# Mutating a nanobody against a Bacteroidota sorting domain

The nanobody studied here covers a patch of strands and an adjoining loop, where aromatic and aliphatic side chains lie beside lysines. The target is a secretion system C-terminal sorting domain-containing protein from unclassified Bacteroidota, possibly just one domain of it. All structures and binding effects below are computed, not measured.

Target sequence: MTDPCFNYTGVEENVSGTEDFSIFPNPTNGIFLIKSNNGINEIKIYNVLGEKIYKIKDCKQMKSIEINLSYYPKGVYFVKINDNNKIYTQKILIK

Starting nanobody: EVQLVESGGGLVQAGGSLRLSCVASGIDISNNLLAWYRQPPGNERDWVATIQDSDTDYADSVKGRFTVSRDNAKNTLYLQMNSLEPEDTATYYCWDLNNDIWGQGTLVTVSS

Computed backbone of the complex, before any changes:
């Protein structure tokens, strides 16, 4: 599988002015979209034990990235993104 | 210097209660995803609870007995532990996922 940031320019969407960051769908089957108004530089994903299981760097400030964790165990995961100014986090559920 | 410092651990009888505190300095933990973990003596670290904004989640073993909360004005994360059992004996750690930092831990011992 290629790097999710490769050949993905992101979709410029008008996210509401009250949301800088979103992940959907949540719950998910393991495939979900991360959107950020300010762009995405780095993504880290942790399992419920606090272990980092997924990492992408140098996403070149893309505003939308699709993640596929369908091969990972079902359960709760924590997603962390960095847009070079701020860290965003969200709990997701893979069913 | 950025750090998380847990306190409030100690020796307590089964059925008792304790409140743990995790005070952050050098960072603002408002809006962060924060968690409590515990490591029983001689065992691996276990997840206990998570809080993000008003959204809380708990391990099954502590649901209904433990409550996670925070006071953003005091930059402090709390864990209220009720109906304590000997199996709750562990060193309790707080974790700030946004900054990926851990506290040094506070020991809780629950006696029969």
């Amino acid at each position: 599988m290629t790097d999710p940031c490769f050949n993905y320019t992101g979709v410029e969407e008008n996210v509401s002015g009250t949301e800088d960051f979103s992940i959907f769908p949540n719950p998910t089957n393991g495939i979900f979209l991360i959107k950020s108004n300010n762009g995405i530089n780095e993504i880290k994903i942790y399992n419920v034990l606090g272990e980092k299981i997924y990492k992408i760097k140098d996403c070149k400030q893309m505003k939308s990235i699709e993640i596929n964790l369908s091969y990972y165990p079902k359960g709760v995961y924590f997603v962390k993104i960095n847009d070079n100014n701020k860290i965003y986090t969200q709990k997701i559920l893979i069913k | 210097e950025v750090q998380l410092v847990e306190s409030g651990g100690g020796l307590v009888q089964a059925g008792g209660s304790l409140r743990l505190s995790c005070v952050a300095s050098g960072i603002d933990i408002s809006n962060n995803l924060l968690a409590w973990y515990r490591q029983p003596p001689g065992n691996e670290r276990d997840w206990v609870a998570t809080i993000q904004d008003s959204d809380t989640d708990y391990a099954d073993s502590v649901k209904g007995r433990f409550t996670v909360s925070r006071d953003n004005a005091k930059n402090t994360l709390y864990l209220q532990m009720n109906s304590l059992e000997p199996e709750d004996t562990a060193t309790y750690y707080c974790w700030d996922l946004n900054n990926d930092i851990w506290g040094q831990g506070t020991l809780v011992t629950v006696s029969s």

Residues are numbered sequentially along each chain, not by an antibody scheme. Initially, the binder's framework residues Y37, R45 and W47 meet the target loop V48, L49 and G50. Its three binding loops, CDR1 to CDR3, cover the target's Y46, F78, K80, T89 and K91.

Each trial mutates the best design so far, called the reference, and is compared with it. Mutated positions always belong to the binder, and the residues they contact belong to the target.

## Trial 1: Q52K/D100E

In CDR2, Q52 hydrogen-bonds to the target's T89, while D100 in CDR3 only grazes Y46 and K80. The pair gives a predicted gain and becomes the reference.

E100 forms salt bridges with K44 and K80 and a hydrogen bond to Y46. K52 merely rests against T89, and binder L97 loses its backbone hydrogen bond to K80. Glutamate's extra reach may outweigh these losses, though neither mutation is tested alone.

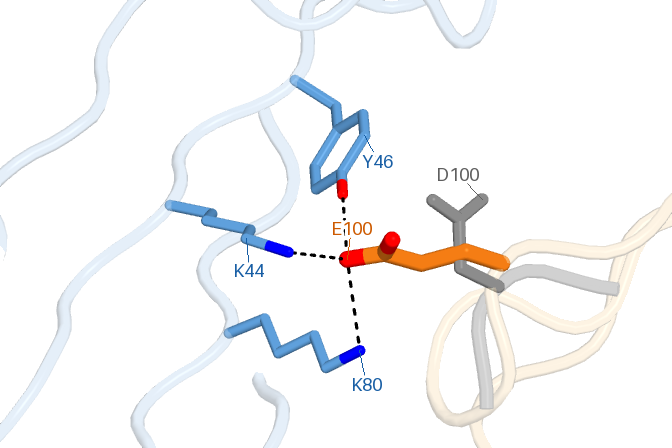
D100E beside the target's K44, Y46 and K80, with the old side chain gray, the new one orange and target residues blue. In every panel, a dashed line is a polar contact in that particular model; the discussion ignores those that don't recur across predictions.

## Trial 2: D57Y/L97V/N98E

D57 in CDR2 pairs with the target's K91. In CDR3, L97 contacts Y46, F78, K80 and T89, and N98 touches I87 and hydrogen-bonds to K80 and T89. A large predicted gain follows, and all three mutations are kept.

The binder shifts on the target. Y57 trades the salt bridge for packing against V48, V76 and F78, a hydrophobic surface that plausibly suits a ring better than a charge. The smaller V97 settles on Y46 and G50. E98 retains both hydrogen bonds and lies against K80, whose positive charge may favor it.

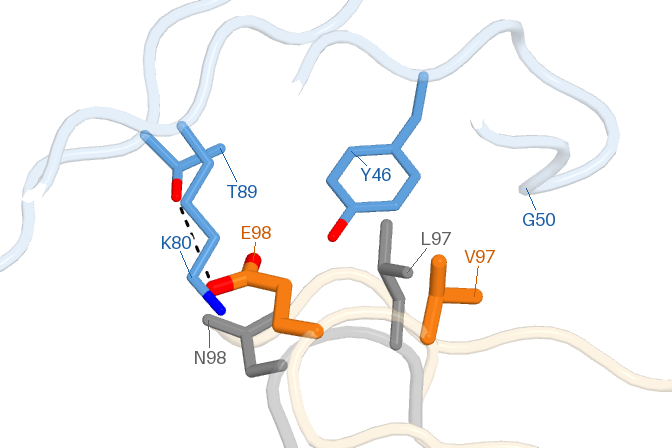
N98E and L97V near the target's Y46, G50, K80 and T89, with the old binder overlaid on the new pose.

## Trial 3: L33G/D55S

L33 in CDR1 sits on the target's Y46 and F78, and D55 in CDR2 makes a salt bridge with K91. The result is a large predicted loss, so the reference stands.

No reliable binding pose emerges. Glycine removes a hydrophobic side chain and serine removes a charge, and either could be responsible.

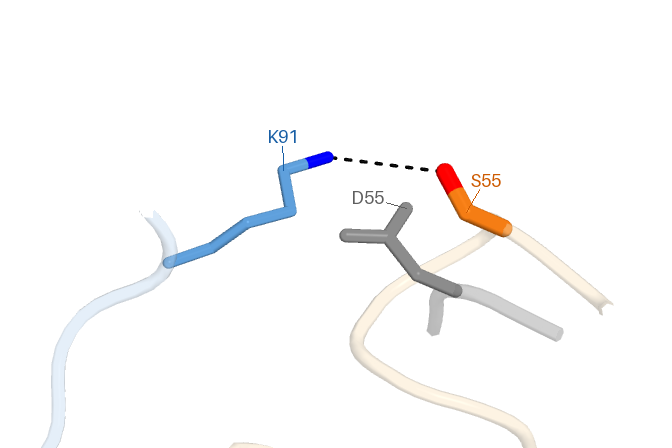
D55S beside the target's K91.

## Trial 4: D28I/K52F/E100D

D28 in CDR1 has no stable contact. Binder K52 lies on the target's F78 and T89, and E100 now forms salt bridges with K44 and the target's own K52. This combination brings a predicted gain and is carried forward.

F52 spreads across F78, T89, Q90 and K91, and binder D55 adds packing against K91. Neither I28 nor D100 holds a lasting contact. The likeliest explanation is that phenylalanine covers more surface while removing a positive charge near K91. The salt bridges from position 100 appear dispensable.

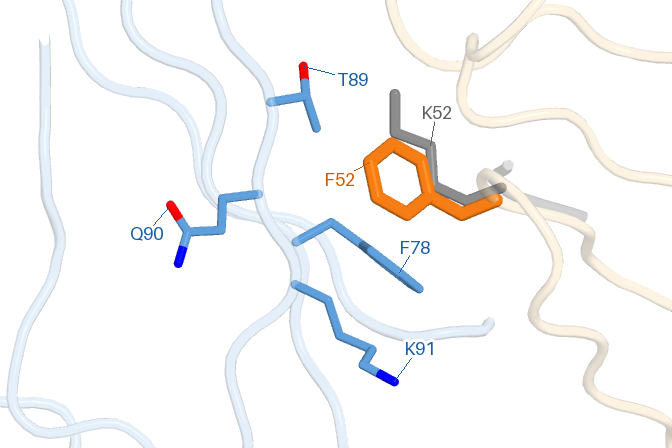
K52F with the target's F78, T89, Q90 and K91.

## Trial 5: L33F/V97L/E98N

L33 and V97 share the target's Y46, also touching F78 and G50 respectively, while E98 engages K80 and T89. These mutations produce a large predicted loss and are dropped.

F33 leaves Y46 for V48 and G50, keeping F78. L97 has the same partners as valine, but N98 only brushes K80 and T89. Lost hydrogen bonds and charge at 98 may combine with awkward bulk at 33.

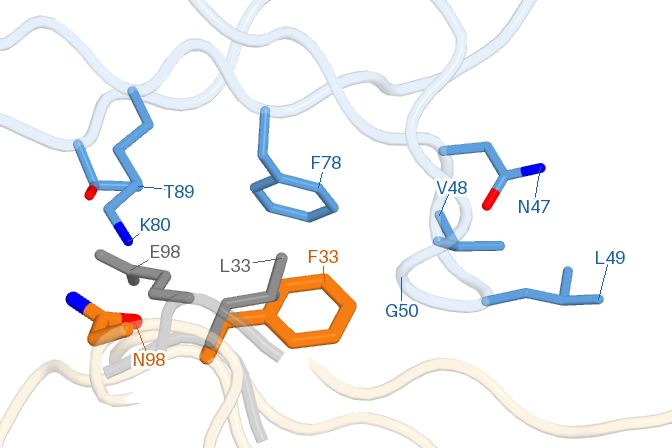
L33F and E98N among the target's V48, G50, F78, K80 and T89.

## Trial 6: D55W/E98T

Both original residues are acids beside target lysines, D55 at K91 and E98 at K80. Replacing them leads to a large predicted loss, leaving the reference unchanged.

W55 still touches K91 but cannot form a salt bridge. T98 keeps only the backbone hydrogen bond to K80, which needs no particular side chain. Neutralizing both acids probably weakens the match to this positively charged surface.

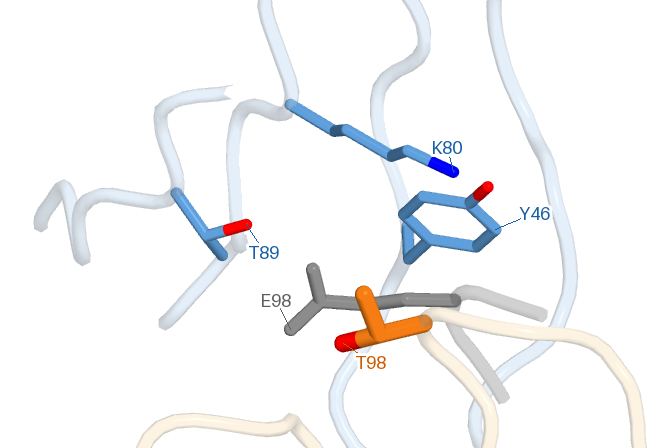
E98T near the target's Y46, K80 and T89.

## Trial 7: L33F/F52K/E98N

L33 and F52 both contact the target's F78, and E98 hydrogen-bonds to K80 and T89. The variant is set aside with a large predicted loss.

Its placement is too uncertain for contacts to be read. Lysine at 52 and asparagine at 98 coexisted in an earlier reference, but restoring them presumably sacrifices aromatic packing and a helpful charge.

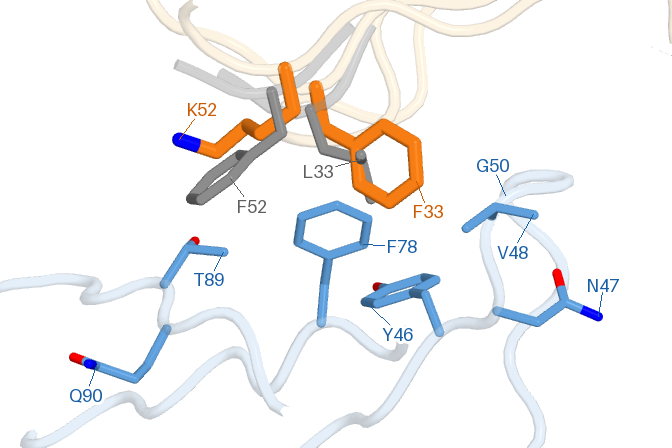
F52K and L33F near the target's Y46, V48, F78 and T89.

## Trial 8: F52K/Y57D/V97L

The rings of F52 and Y57 meet the target's F78, while V97 covers Y46 and G50. Returning all three to earlier residues causes a large predicted loss, and none is retained.

The binder has no dependable pose. Two charged side chains replace the rings around F78, probably stripping away much of the hydrophobic contact.

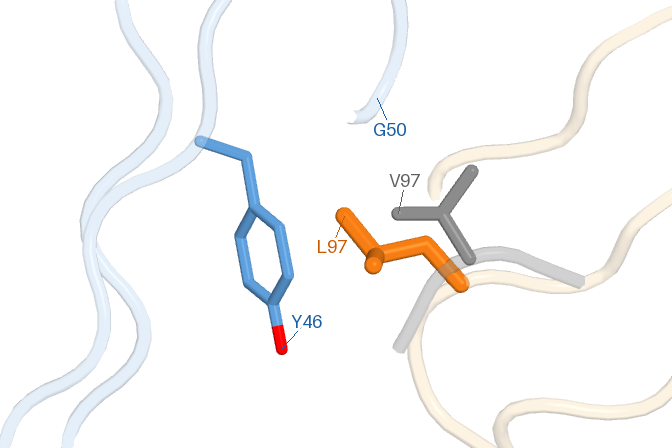
V97L near the target's Y46 and G50, with the variant overlaid on the reference pose.

## Trial 9: L33V/Y57L/E98R

L33 contacts the target's Y46 and F78, Y57 covers V48, V76 and F78, and E98 lies along K80. Again there is a large predicted loss, and the reference stays.

No convincing complex forms in the model. Valine and leucine remain hydrophobic but reach less far than the residues they replace, and arginine may be repelled by K80.

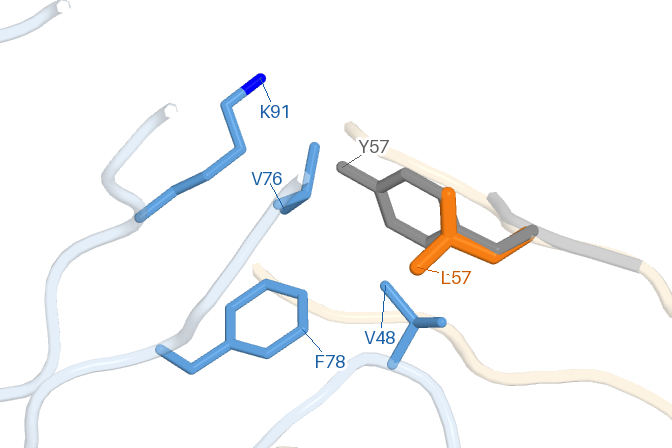
Y57L near the target's V48, V76, F78 and K91, overlaid on the reference pose.

## Trial 10: D55G/Y57D/E98N

D55 and E98 face the target's K91 and K80, and Y57 occupies the hydrophobic patch around V76. A large predicted loss rules out this set.

The pose is unresolved. Aspartate at 57 paired with K91 in the starting design, but it apparently cannot make up for removing a ring and two other acids.

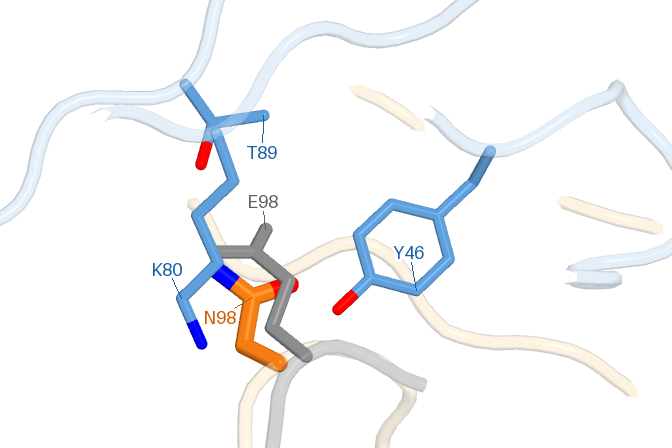
E98N near the target's Y46, K80 and T89, overlaid on the reference pose.

## Trial 11: V97Y/E98I

These CDR3 neighbors divide the surface, with V97 on the target's Y46 and G50 and E98 on K80 and T89. Mutating both yields a large predicted loss, so neither is kept.

Y97 adds a backbone hydrogen bond to K80, and binder D100 gains salt bridges with K44 and K80. However, I98 touches I87 and T89 without hydrogen-bonding to T89, binder L33 leaves Y46, and binder T50 loses its hydrogen bond to V48's backbone. The new contacts seem not to compensate for those disturbed.

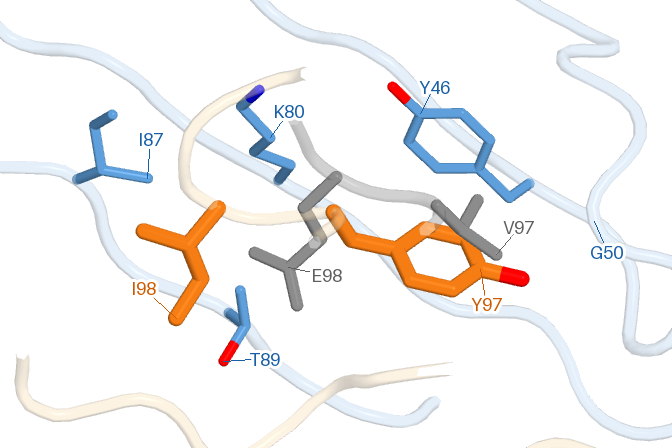
E98I and V97Y with the target's Y46, G50, K80, I87 and T89.

## Trial 12: F52S/Y57E/E98K

F52 and Y57 together span the target from V48 to K91, and E98 adjoins K80. This variant shows a large predicted loss and goes no further.

The model cannot place it with confidence. Likely causes include the removal of both rings and a new lysine facing K80.

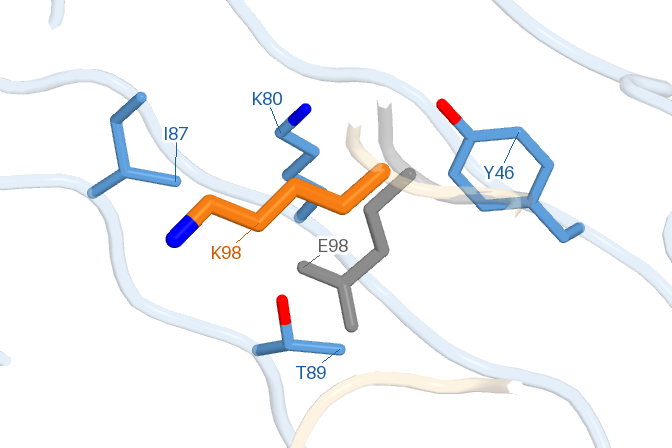
E98K near the target's K80, I87 and T89, overlaid on the reference pose.

## Trial 13: L33E/F52Y/D55L

L33 rests on the target's Y46 and F78, F52 stretches from F78 to K91, and D55 pairs with K91. The reference remains after a large predicted loss.

No trustworthy pose results. Glutamate puts a charge against aromatic rings, and leucine cannot form the salt bridge. With such drastic companions, the modest F52Y mutation cannot be judged.

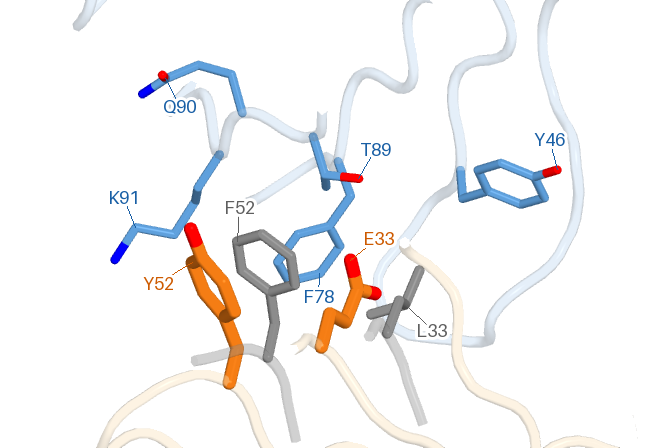
F52Y and L33E near the target's Y46, F78, T89 and K91.

## Trial 14: F52W/D55A/Y57S

These CDR2 residues form a continuous face, with F52 and D55 sharing the target's K91 and Y57 reaching V48 and V76. Changing them incurs a large predicted loss, and they stay as they were.

The binding geometry is uncertain. Tryptophan may fit poorly, or may simply fail to offset the missing acid and tyrosine.

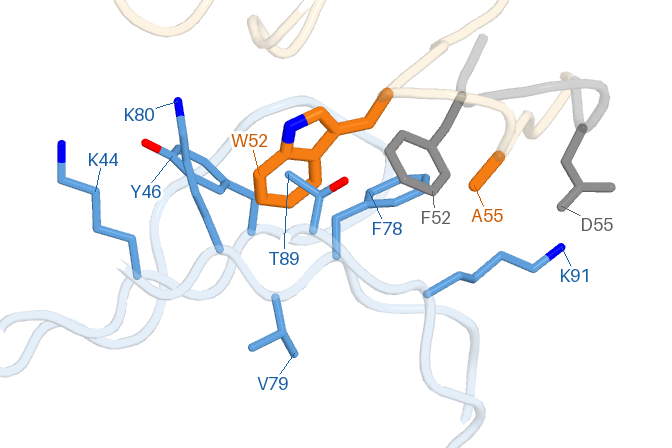
F52W and D55A near the target's F78, T89 and K91.

## Trial 15: N32D/L33F/F52K

N32 in CDR1 has no consistent partner, whereas L33 and F52 flank the target's F78. The outcome is a large predicted loss, and the variant is discarded.

D32 also finds no partner. F33 adds V48 and G50 to its contacts, but K52 no longer reaches Q90 or K91. Binder E98 loses its packing on K80 and its hydrogen bond to T89. A larger ring at 33 apparently cannot rescue the weakened contacts elsewhere.

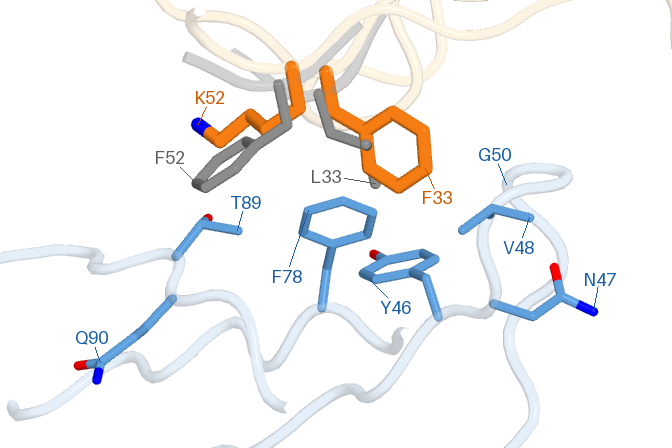
L33F and F52K with the target's Y46, V48, G50, F78 and T89.

## Trial 16: F52S/Y57D/V97I

F52 and Y57 converge on the target's F78, and V97 touches Y46 and G50. With a large predicted loss, this set also fails to replace the reference.

I97 keeps valine's partners, but S52 gives up Q90 and K91, and D57 gives up F78. Binder D55 exchanges its salt bridge for a hydrogen bond to K91's backbone, and binder E98 loses both hydrogen bonds. This suggests that the rings also help position the polar contacts.

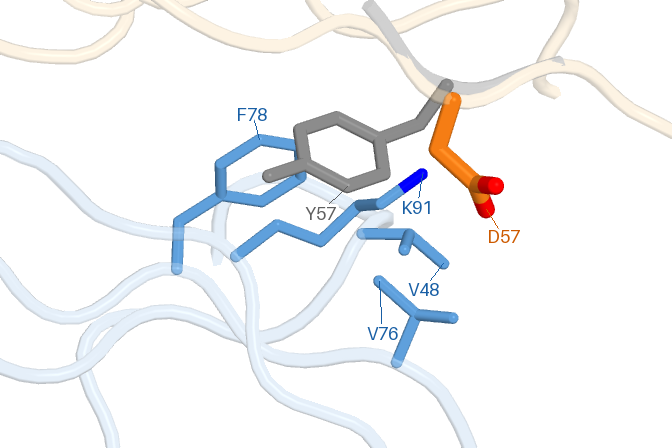
Y57D with the target's V48, V76, F78 and K91, the old binder overlaid on the new pose.

## Trial 17: D55W/V97Y/E98D

D55 pairs with the target's K91, V97 sits against Y46 and G50, and E98 bonds to K80 and T89. Together the mutations give a large predicted loss and are abandoned.

No clear pose is found. Aspartate preserves the charge at 98 with less reach, but the two bulky replacements and the lost salt bridge could equally explain the result.

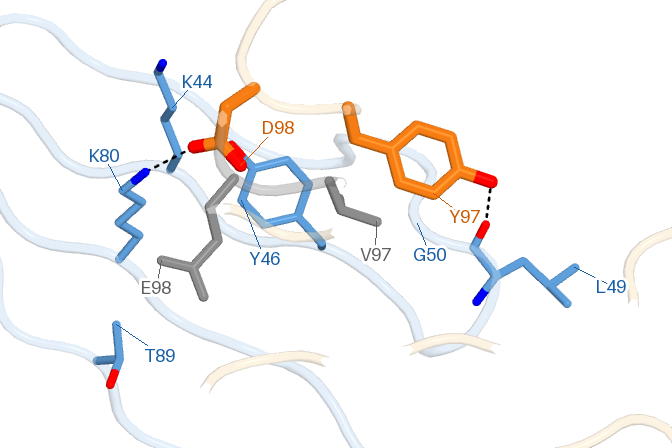
E98D and V97Y near the target's Y46, G50, K80 and T89.

## Trial 18: T50A/D55G/Y57D

T50 in CDR2 hydrogen-bonds to the backbone of the target's V48, D55 pairs with K91, and Y57 covers V48, V76 and F78. A large predicted loss leaves the reference in place.

The binder's position is again poorly defined, plausibly because a hydroxyl, a salt bridge and a ring disappear at once.

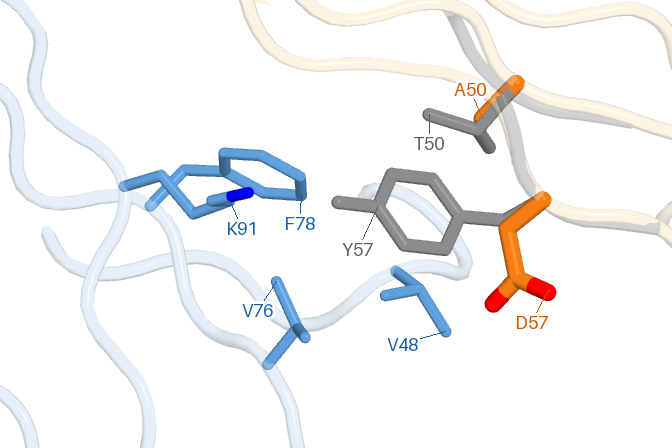
Y57D and T50A near the target's V48, V76 and F78, overlaid on the reference pose.

## Trial 19: L33I/T50W/Y57I

L33 contacts the target's Y46 and F78, while T50 and Y57 both meet V48. This hydrophobic trio registers a large predicted loss and is not adopted.

There is no credible pose to inspect. Tryptophan may crowd the V48 loop, and the isoleucines may not reproduce the shapes of leucine and tyrosine.

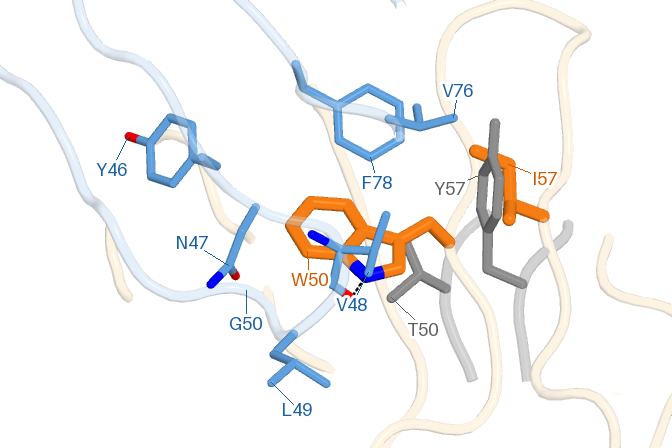
Y57I and T50W near the target's V48, L49, V76 and F78.

## The final design and what the target wants

The best design overall comes from trial 4. It carries D28I/Q52F/D57Y/L97V/N98E, with position 100 back at aspartate. It has a confidently modelled interface and a large predicted gain over the start.

Final nanobody: EVQLVESGGGLVQAGGSLRLSCVASGIIISNNLLAWYRQPPGNERDWVATIFDSDTYYADSVKGRFTVSRDNAKNTLYLQMNSLEPEDTATYYCWDVENDIWGQGTLVTVSS

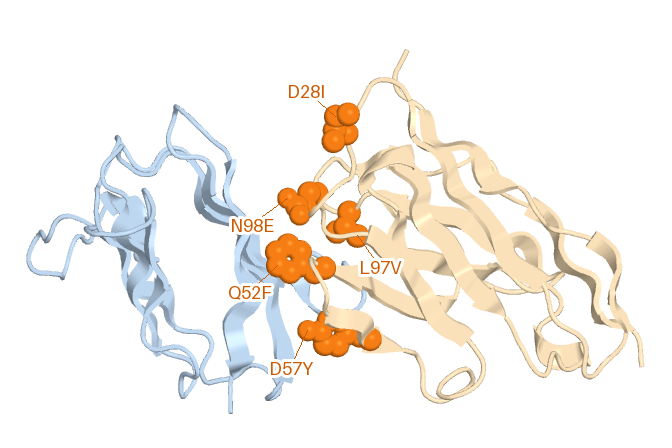
The final complex, with the target pale blue, the binder pale orange and the side chains that differ from the start as orange spheres.

The predictions favor a hydrophobic center with acids beside the target's lysines, although every trial combines mutations, so individual preferences remain inferences. Binder L33, F52 and Y57 surround the target's F78, with leucine also reaching Y46, phenylalanine extending to K91, and tyrosine covering V48 and V76. A compact V97 suits Y46 and G50.

On the polar side, the favored binder has D55 paired with K91 and E98 lying against K80 while hydrogen-bonding to T89. Its Y37, W47, T50 and W95 hold the target loop from V48 to G50. Positions 28 and 100 make no stable contact.

The predictions argue against small or charged replacements for the rings at 52 and 57, neutral or positive residues at 55 and 98, and extra bulk at 33, 50 or 97. They favor side chains that fit the surface while leaving neighboring hydrogen bonds and salt bridges intact.